Target, a ClpA/ClpB-like protein from Dinghuibacter (possibly one domain of it): MPNPFSARAKEVLSFASEEAIRLDDHTLDTEHLLLGLIRQGNNYALTSFRHAHIDLDKLWKEAESASLLRGHSRRKPDLRLPLSRTATKVLERAEREARSLQSALIEPEHLVLALLRHKRNRAARILEQFSLGYEEFLRNLR

Starting binder, a nanobody: EVQLVESGGGLVQAGGSLRLSCVASGIDESSLFLAWYRQPPGNERDWVATILYDIILYADSVKGRFTVSRDNAKNTLYLQMNSLEPEDTATYYCWDDDNKIWGQGTLVTVSS

Predicted starting complex, target first:
Amino acid sequence: MPNPFSARAKEVLSFASEEAIRLDDHTLDTEHLLLGLIRQGNNYALTSFRHAHIDLDKLWKEAESASLLRGHSRRKPDLRLPLSRTATKVLERAEREARSLQSALIEPEHLVLALLRHKRNRAARILEQFSLGYEEFLRNLR
Amino acid sequence: EVQLVESGGGLVQAGGSLRLSCVASGIDESSLFLAWYRQPPGNERDWVATILYDIILYADSVKGRFTVSRDNAKNTLYLQMNSLEPEDTATYYCWDDDNKIWGQGTLVTVSS
């Protein structure tokens, strides 16, 4: 049985971590997952965003702004910030989303489905500002 | 160069417990994805658990019996194995997915 995370999903998380550090945040949170998705650049979640006519430059700016509004870390972070509680729940949920779609691996689109399932995270609120909810995103994947 | 060294394997009776360690050397803070695999005698390596930050995912066959933890200060990954069954007999490997490096493995034998 293979490791459940796909190569693309691992890249998204790696980029999200780098963005959280660049923005001098306290934790890796859901808006950094959006930054990681855009940076990874070659995934079905982004394809779906483009089909929904989401302006990726605006999406980037909204995600960056959400991180900056939390203020700076008071100490220099190492290369790995802890996950926020919310990001942890999203990542744990992503496995369930992958299974419900009969996917052997957790892919970037399953991260987005997990974000949209939990409406109480900043990434989901940002995506709702772009008129993208769970059902519309799921429909765009099919 | 990156090296992973597993330890803690041995012979244990069914129902018993064992704690495996995986010590990383030559790694400087870069690995995000670590995993435990096991290879039963005469079989292919099977995924046991993935460790990504604080997220730990387990194979269904070990969920509830095995627990993974990490000590970043010691660059050590642990696998606590409880309620061991003869089917858990295998060589256990740690895997660094970022560097594509396997450890040399530690043998666990569970007797009935």
């Amino acid at each position: 049985m293979p490791n459940p995370f796909s190569a693309r999903a691992k890249e998204v998380l790696s980029f999200a971590s780098e963005e959280a550090i660049r923005l001098d945040d306290h934790t890796l949170d859901t808006e950094h997952l959006l930054l990681g998705l855009i940076r990874q650049g070659n995934n079905y979640a982004l394809t779906s965003f483009r089909h929904a006519h989401i302006d990726l430059d605006k999406l980037w700016k909204e995600a960056e702004s959400a991180s900056l509004l939390r203020g700076h870390s008071r100490r220099k972070p190492d290369l790995r910030l802890p996950l926020s509680r919310t990001a942890t729940k999203v990542l744990e949920r992503a496995e369930r989303e992958a299974r419900s779609l009969q996917s052997a691996l957790i892919e970037p689109e399953h991260l987005v489905l997990a974000l949209l399932r939990h409406k109480r995270n900043r990434a989901a609120r940002i995506l709702e500002q772009f008129s993208l909810g769970y059902e519309e995103f799921l429909r765009n994947l099919r | 160069e990156v090296q992973l060294v597993e330890s803690g394997g041995g012979l244990v009776q069914a129902g018993g417990s064992l704690r495996l360690s995986c010590v990383a050397s030559g790694i400087d803070e870069s690995s995000l994805f670590l995993a435990w695999y096991r290879q039963p005698p005469g079989n292919e390596r099977d995924w046991v658990a993935t460790i990504l930050y604080d997220i730990i995912l387990y194979a269904d066959s070990v969920k509830g019996r095995f627990t993974v933890s990490r000590d970043n200060a010691k660059n050590t990954l642990y696998l606590q194995m409880n309620s061991l069954e003869p089917e858990d007999t295998a060589t256990y490997y740690c895997w660094d997915d970022d560097n594509k490096i396997w450890g040399q493995g530690t043998l666990v034998t569970v007797s009935s």

Positions are numbered sequentially along each chain, not by an antibody scheme. The site spans the target's N-terminal loop (M1 to F5), a helical face carrying K10, L13 and S14, the loop from L79 to L83, and a helical stretch with T88, L91 and E92. Every structure here is a model, and every effect comes from computed assessment of the interface rather than from measurement.

## Candidate 1

With E to F at position 29 and T to W at position 50, the binder should bind less avidly than the starting design. In CDR1, F29 loses the glutamate's contact with target L79. In CDR2, W50 still meets target N3 and F5 but lacks threonine's hydrogen bond to N3. The binder also docks differently, and neither mutation can be singled out.

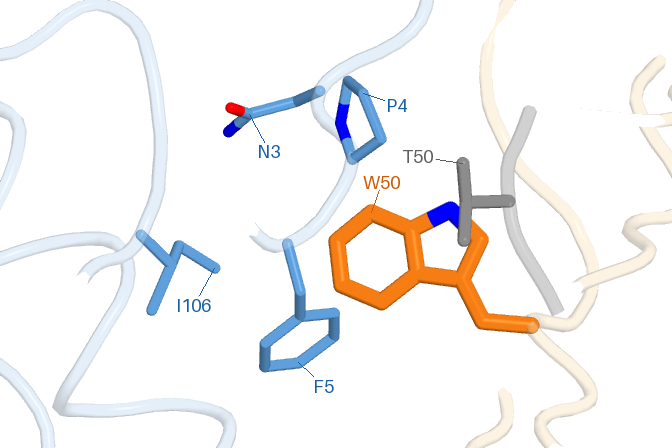
T to W at position 50 near target N3, P4 and F5, with the old side chain gray, the new one orange and target residues blue. In every panel, a dashed line is a polar contact in that particular model; some don't hold up in repeat predictions, and the text doesn't count them.

## Candidate 2

Calculations indicate that S to T at position 31 with I to F at position 55 favors complex formation. Position 31 only gives up a marginal contact with target R80. In CDR2, F55 keeps target L91 and E92 and trades T88 for F5 and L83, while binder L57 leaves F5. The ring plausibly covers this hydrophobic patch better, though its effect is not isolated. This pair becomes the current lead.

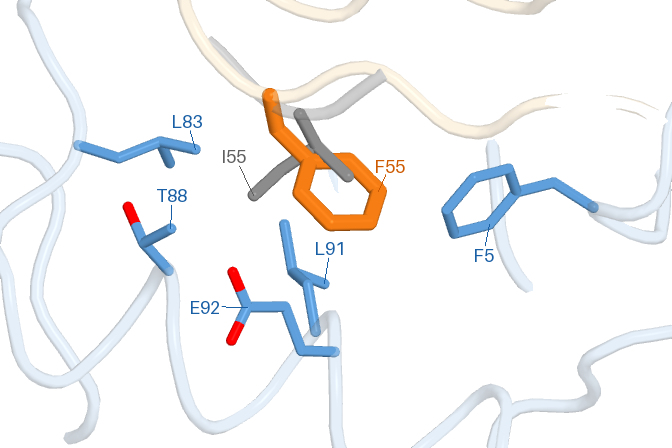
I to F at position 55, with target F5, L83, L91 and E92.

## Candidate 3

E to I at position 29 with F to D at position 55 produces much weaker predicted binding. The model cannot place the binder reliably. Putting a carboxylate beside target L91 and acidic E92 is a likely cost, although position 29 may contribute.

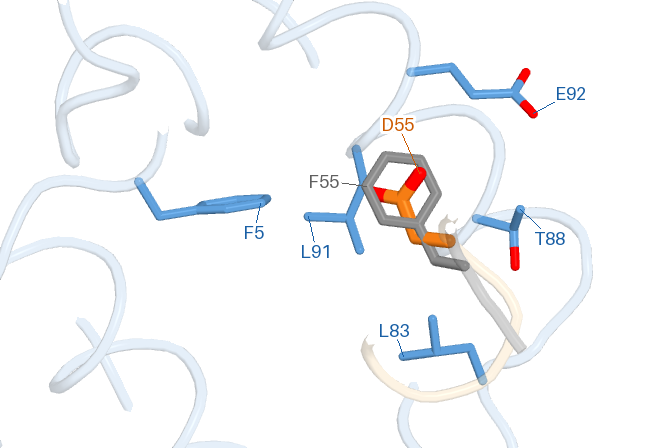
F to D at position 55, overlaid on the earlier pose, with target L83, L91 and E92.

## Candidate 4

With T to F at position 50, the binder should bind far more avidly than the current lead. Threonine's hydrogen bond to target N3 goes, but the ring lies against N3, P4 and F5. The framework also engages: binder Y37 contacts target M1 and hydrogen-bonds to the P2 backbone, and binder D46 meets P2. The ring seems to seat the whole N-terminal loop better. F50 joins the current lead.

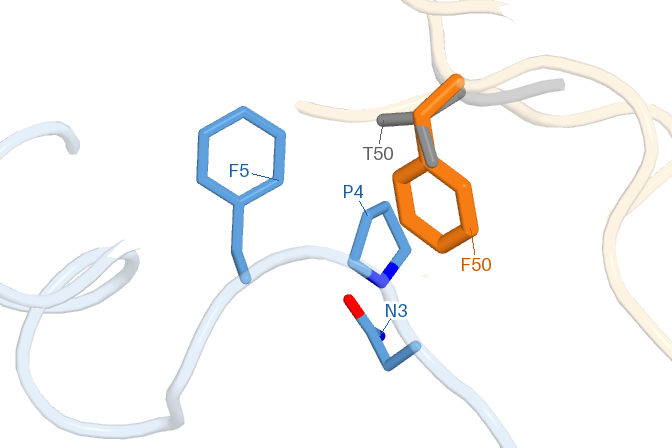
T to F at position 50, with target N3, P4 and F5.

## Candidate 5

In the calculations, Y to F at position 53 is roughly neutral toward complex formation. This CDR2 tyrosine hydrogen-bonds to target S17 and rests on L83. Phenylalanine instead nestles among L13, S17, L28 and L83, perhaps offsetting the lost bond with hydrophobic contact. The current lead keeps Y53.

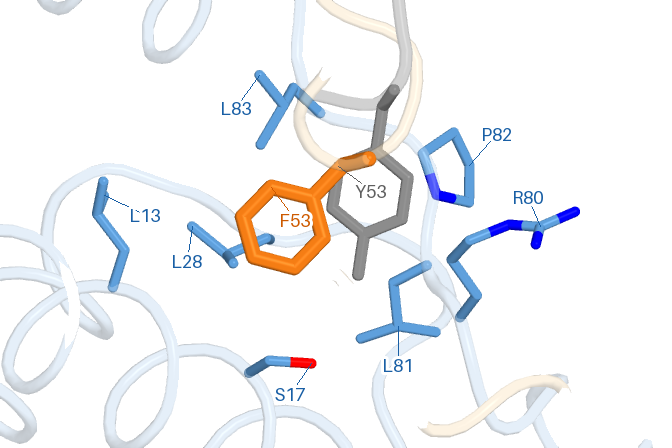
Y to F at position 53, with target L13, S17, L28 and L83.

## Candidate 6

L to P at position 52 produces weaker predicted binding. This CDR2 position switches from target L13 to F5, which binder F33 releases. Binder Y53 gains contact with target S17 and L28 and a hydrogen bond to the L81 backbone. These exchanges do not clearly explain the decline, and the current lead stands.

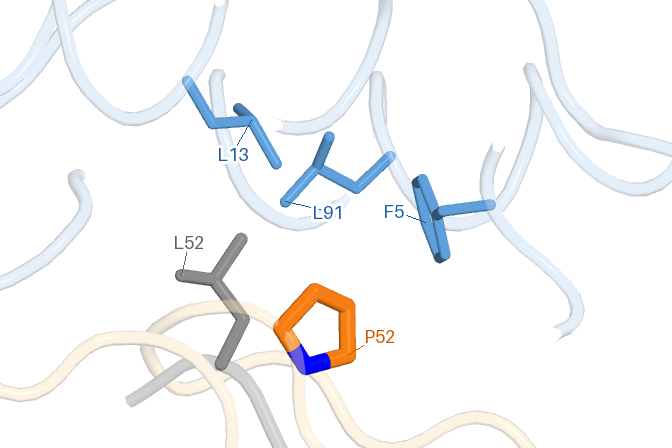
L to P at position 52, with target F5 and L13.

## Candidate 7

With F to P at position 50 and L to Y at position 57, the binder should bind far less avidly. In CDR2, Y57 keeps contact with target P4 and E95 and adds a hydrogen bond to E95. But P50 misses target F5, and binder Y37 and D46 lose their links to P2. This reverses much of what F50 brought, suggesting that the missing ring is the main cost.

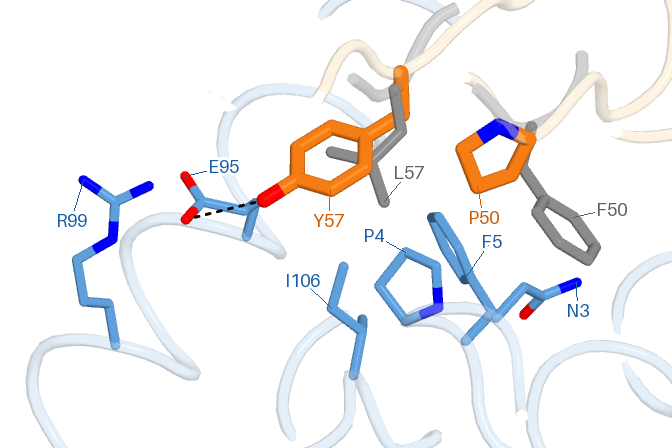
F to P at position 50 and L to Y at position 57, with target N3, P4, F5 and E95.

## Candidate 8

Calculations indicate that Y to W at position 53 with L to F at position 57 disfavors complex formation. W53 loses the hydrogen bond to target S17 but spreads across L13, S17, L28, R80 and L83. F57 exchanges target P4 for I106, and binder F50 slips off F5. The added bulk may disturb the fit around the N-terminal loop.

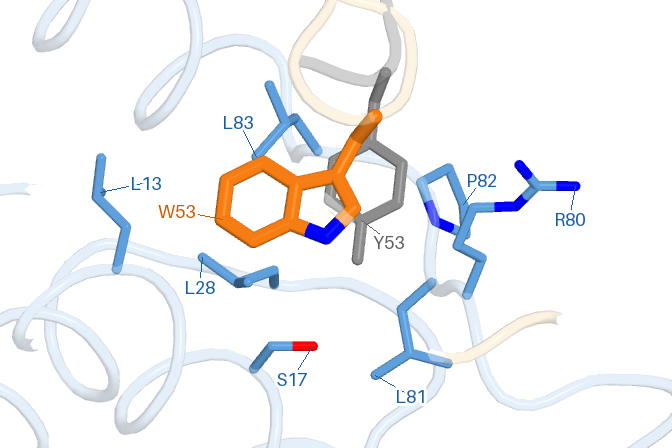
Y to W at position 53, with target L13, S17, L28, R80 and L83.

## Candidate 9

D to R at position 97 produces weaker predicted binding. This CDR3 aspartate forms a salt bridge with target K10 and a hydrogen bond to N3. With arginine, the binder adopts another pose, in which R97 hydrogen-bonds to target T88. Repulsion from K10 may drive the move.

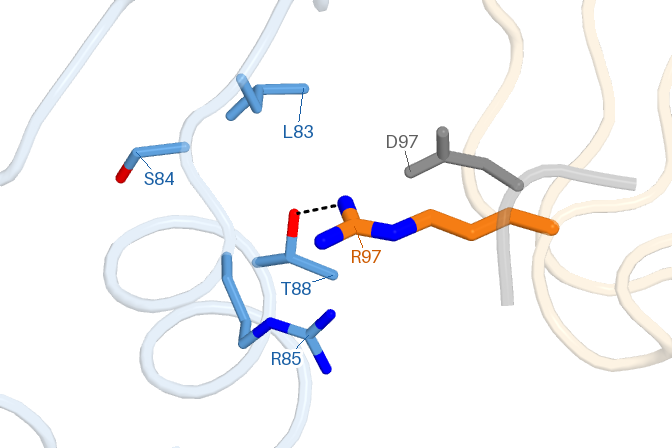
D to R at position 97, with the old binder overlaid on the new pose, near target R85 and T88.

## Candidate 10

With D to T at position 97, the binder should bind far less avidly. Threonine still touches target K10, but the salt bridge and the N3 hydrogen bond disappear. Binder F33 also leaves target F5, and D46 and W47 leave P2. Touching the lysine is evidently no substitute for pairing with its charge.

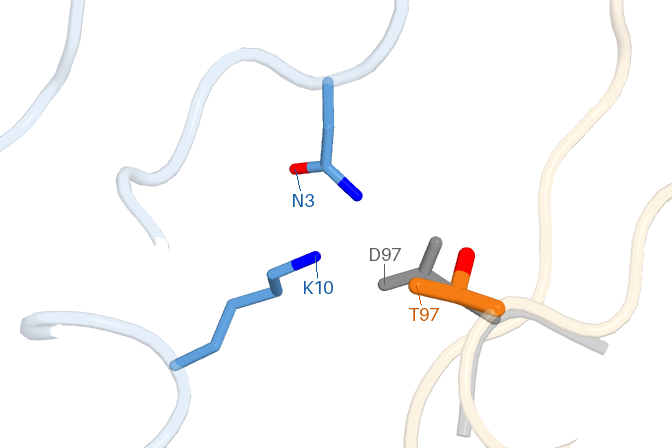
D to T at position 97, with target N3 and K10.

## Candidate 11

Calculations indicate that L to P at position 52 with Y to F at position 53 favors complex formation. P52 moves from target L13 to F5, again as binder F33 leaves it. F53 gives up the S17 hydrogen bond and settles among target L13, S17, L28 and L83, while binder F50 gains K10. Neither mutation helps alone; perhaps F53 covers the L13 surface that proline vacates. Both enter the current lead.

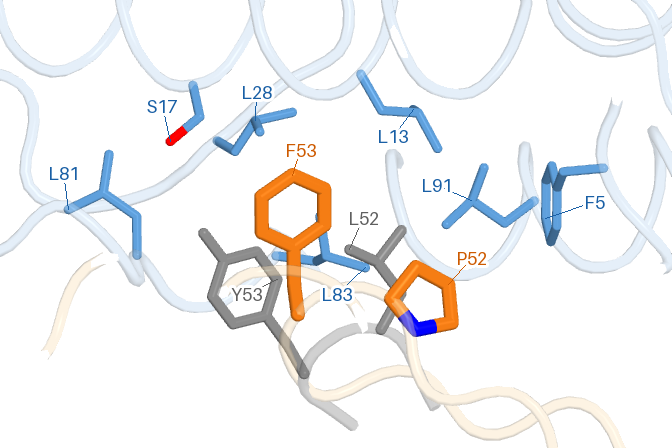
L to P at position 52 and Y to F at position 53, with target F5, L13, L28 and L83.

## Candidate 12

E to A at position 29 with T to E at position 31 produces much weaker predicted binding. E29 sits near acidic target D78 but makes a backbone hydrogen bond with R80; alanine holds no lasting contact. E31 takes up a backbone bond with R80 and meets L79. Meanwhile binder L32, F33 and W47 lose target S14, L13 and N3 respectively, suggesting that CDR1 shifts at the expense of the wider interface.

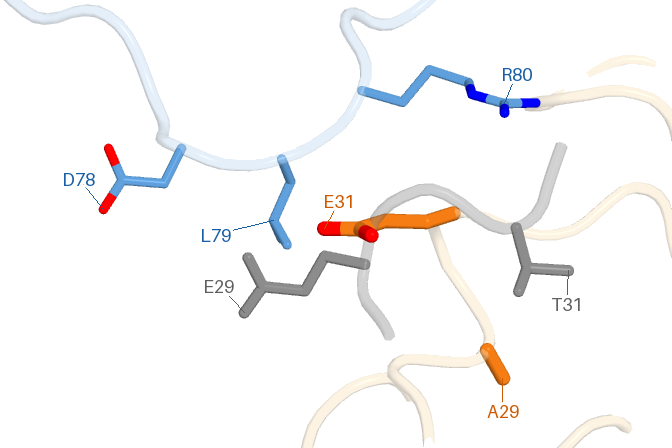
E to A at position 29 and T to E at position 31, with the old binder overlaid on the new pose, near target D78, L79 and R80.

## Candidate 13

With E to D at position 29 and F to L at position 55, the binder should bind less avidly. D29 remains near target D78 and bonds to R80 through the backbone. L55 retains target L91 and E92 but loses T88, and contacts with N3, P4 and K10 lapse elsewhere. The smaller side chain at 55 may brace the binder less well, though either mutation could matter.

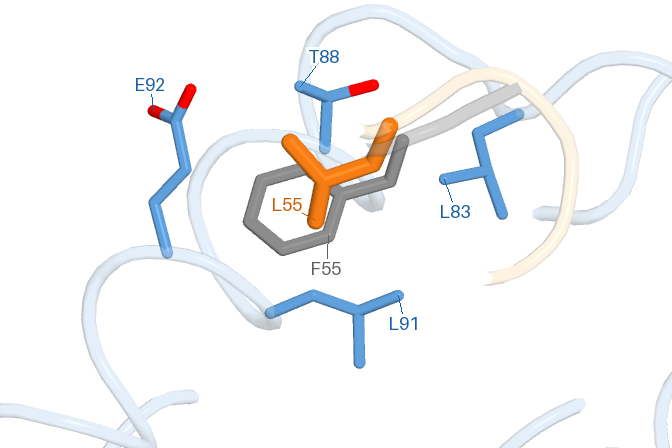
F to L at position 55, with target T88, L91 and E92.

## Candidate 14

In the calculations, S to N at position 30 is roughly neutral toward complex formation. This CDR1 serine touches target L79, whereas asparagine finds no consistent partner, so that contact probably contributes little. The current lead keeps S30.

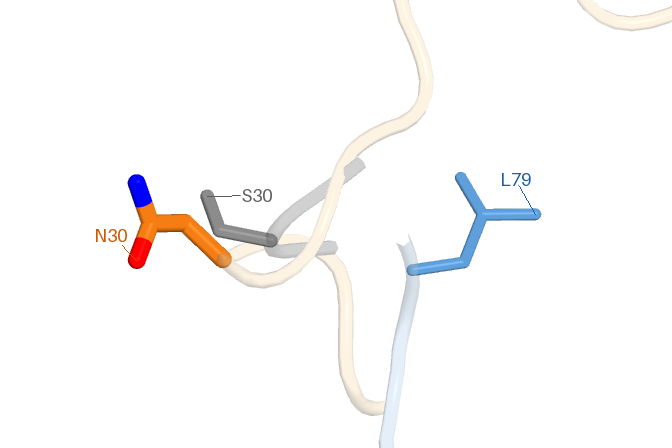
S to N at position 30, with target L79.

## Candidate 15

L to F at position 57 with D to E at position 97 produces much weaker predicted binding. No dependable pose emerges. Glutamate preserves the charge but may be too long to engage target N3 and K10 together. F57 could also crowd the space by target P4 and E95.

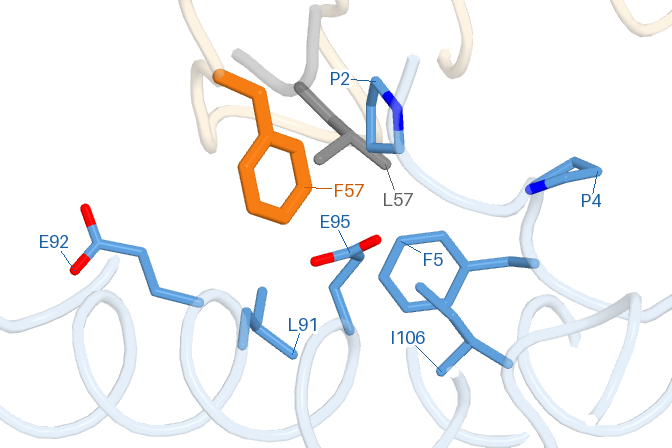
L to F at position 57, with target P4, E95 and I106.

## Candidate 16

With S to R at position 30 and D to P at position 97, the binder should bind far less avidly. Its placement is again uncertain. Proline cannot reproduce the aspartate's bonds to target N3 and K10, a plausible cause, though arginine near target L79 is not tested separately.

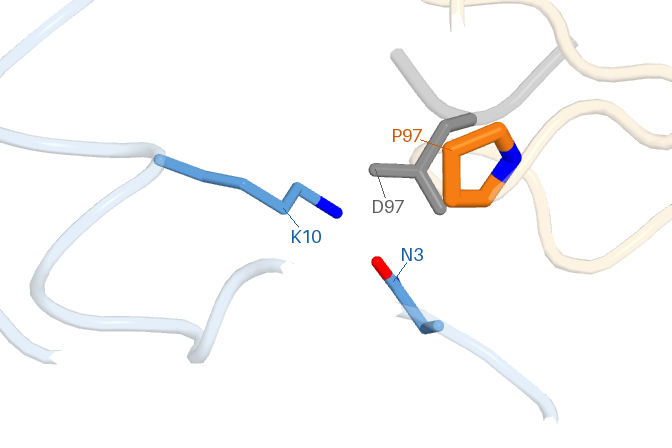
D to P at position 97, with target N3 and K10.

## Candidate 17

Calculations indicate that F to V at position 50 with D to N at position 97 strongly disfavors complex formation. The model settles on no clear arrangement. Valine removes the ring spanning target N3, P4, F5 and K10, and asparagine removes the charge paired with K10. Either loss might suffice.

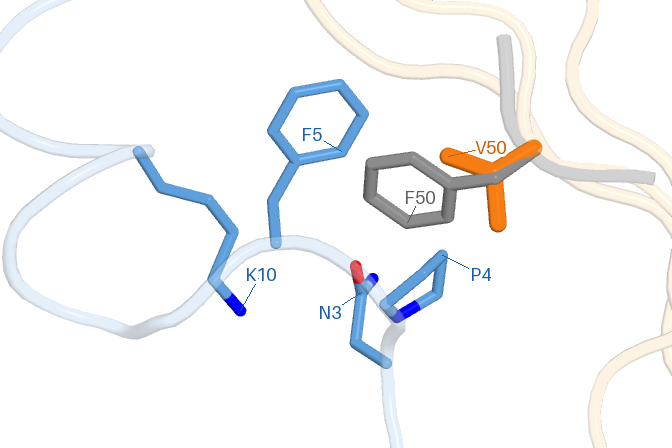
F to V at position 50, with target N3, P4, F5 and K10.

## The resulting design

The best design is candidate 11, which carries T31, F50, P52, F53 and F55. Its modelled interface is confident, and it is predicted to bind far better than the start.

Final binder: EVQLVESGGGLVQAGGSLRLSCVASGIDESTLFLAWYRQPPGNERDWVAFIPFDFILYADSVKGRFTVSRDNAKNTLYLQMNSLEPEDTATYYCWDDDNKIWGQGTLVTVSS

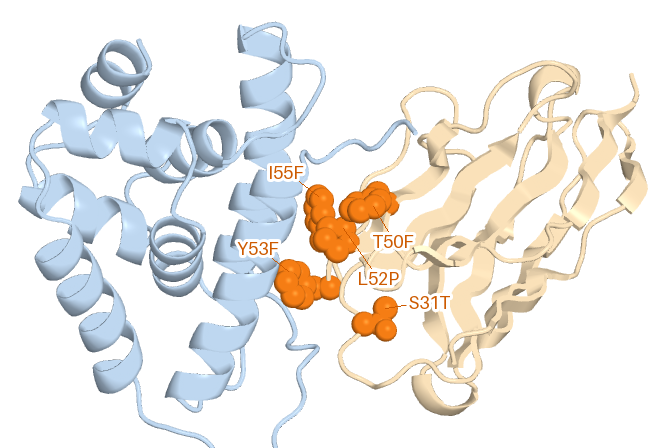
The final complex, with the target pale blue, the binder pale orange and side chains that differ from the start as orange spheres.

## What the target wants

The predictions favor phenylalanine at binder position 50 against target N3 to F5, with framework Y37, D46 and W47 holding the N-terminal loop. They also favor aspartate at 97, pairing with target K10 and N3. In CDR2, P52 and F53 work as a pair over target F5, L13, L28 and L83, and phenylalanine appears to suit position 55 beside target T88, L91 and E92.

The clearest things to avoid are replacing D97 and introducing P52 while tyrosine remains at 53. Smaller side chains at 50 or 55, aromatics at 57 and substitutions of E29 also fare poorly, but only in combinations, so those warnings are less certain.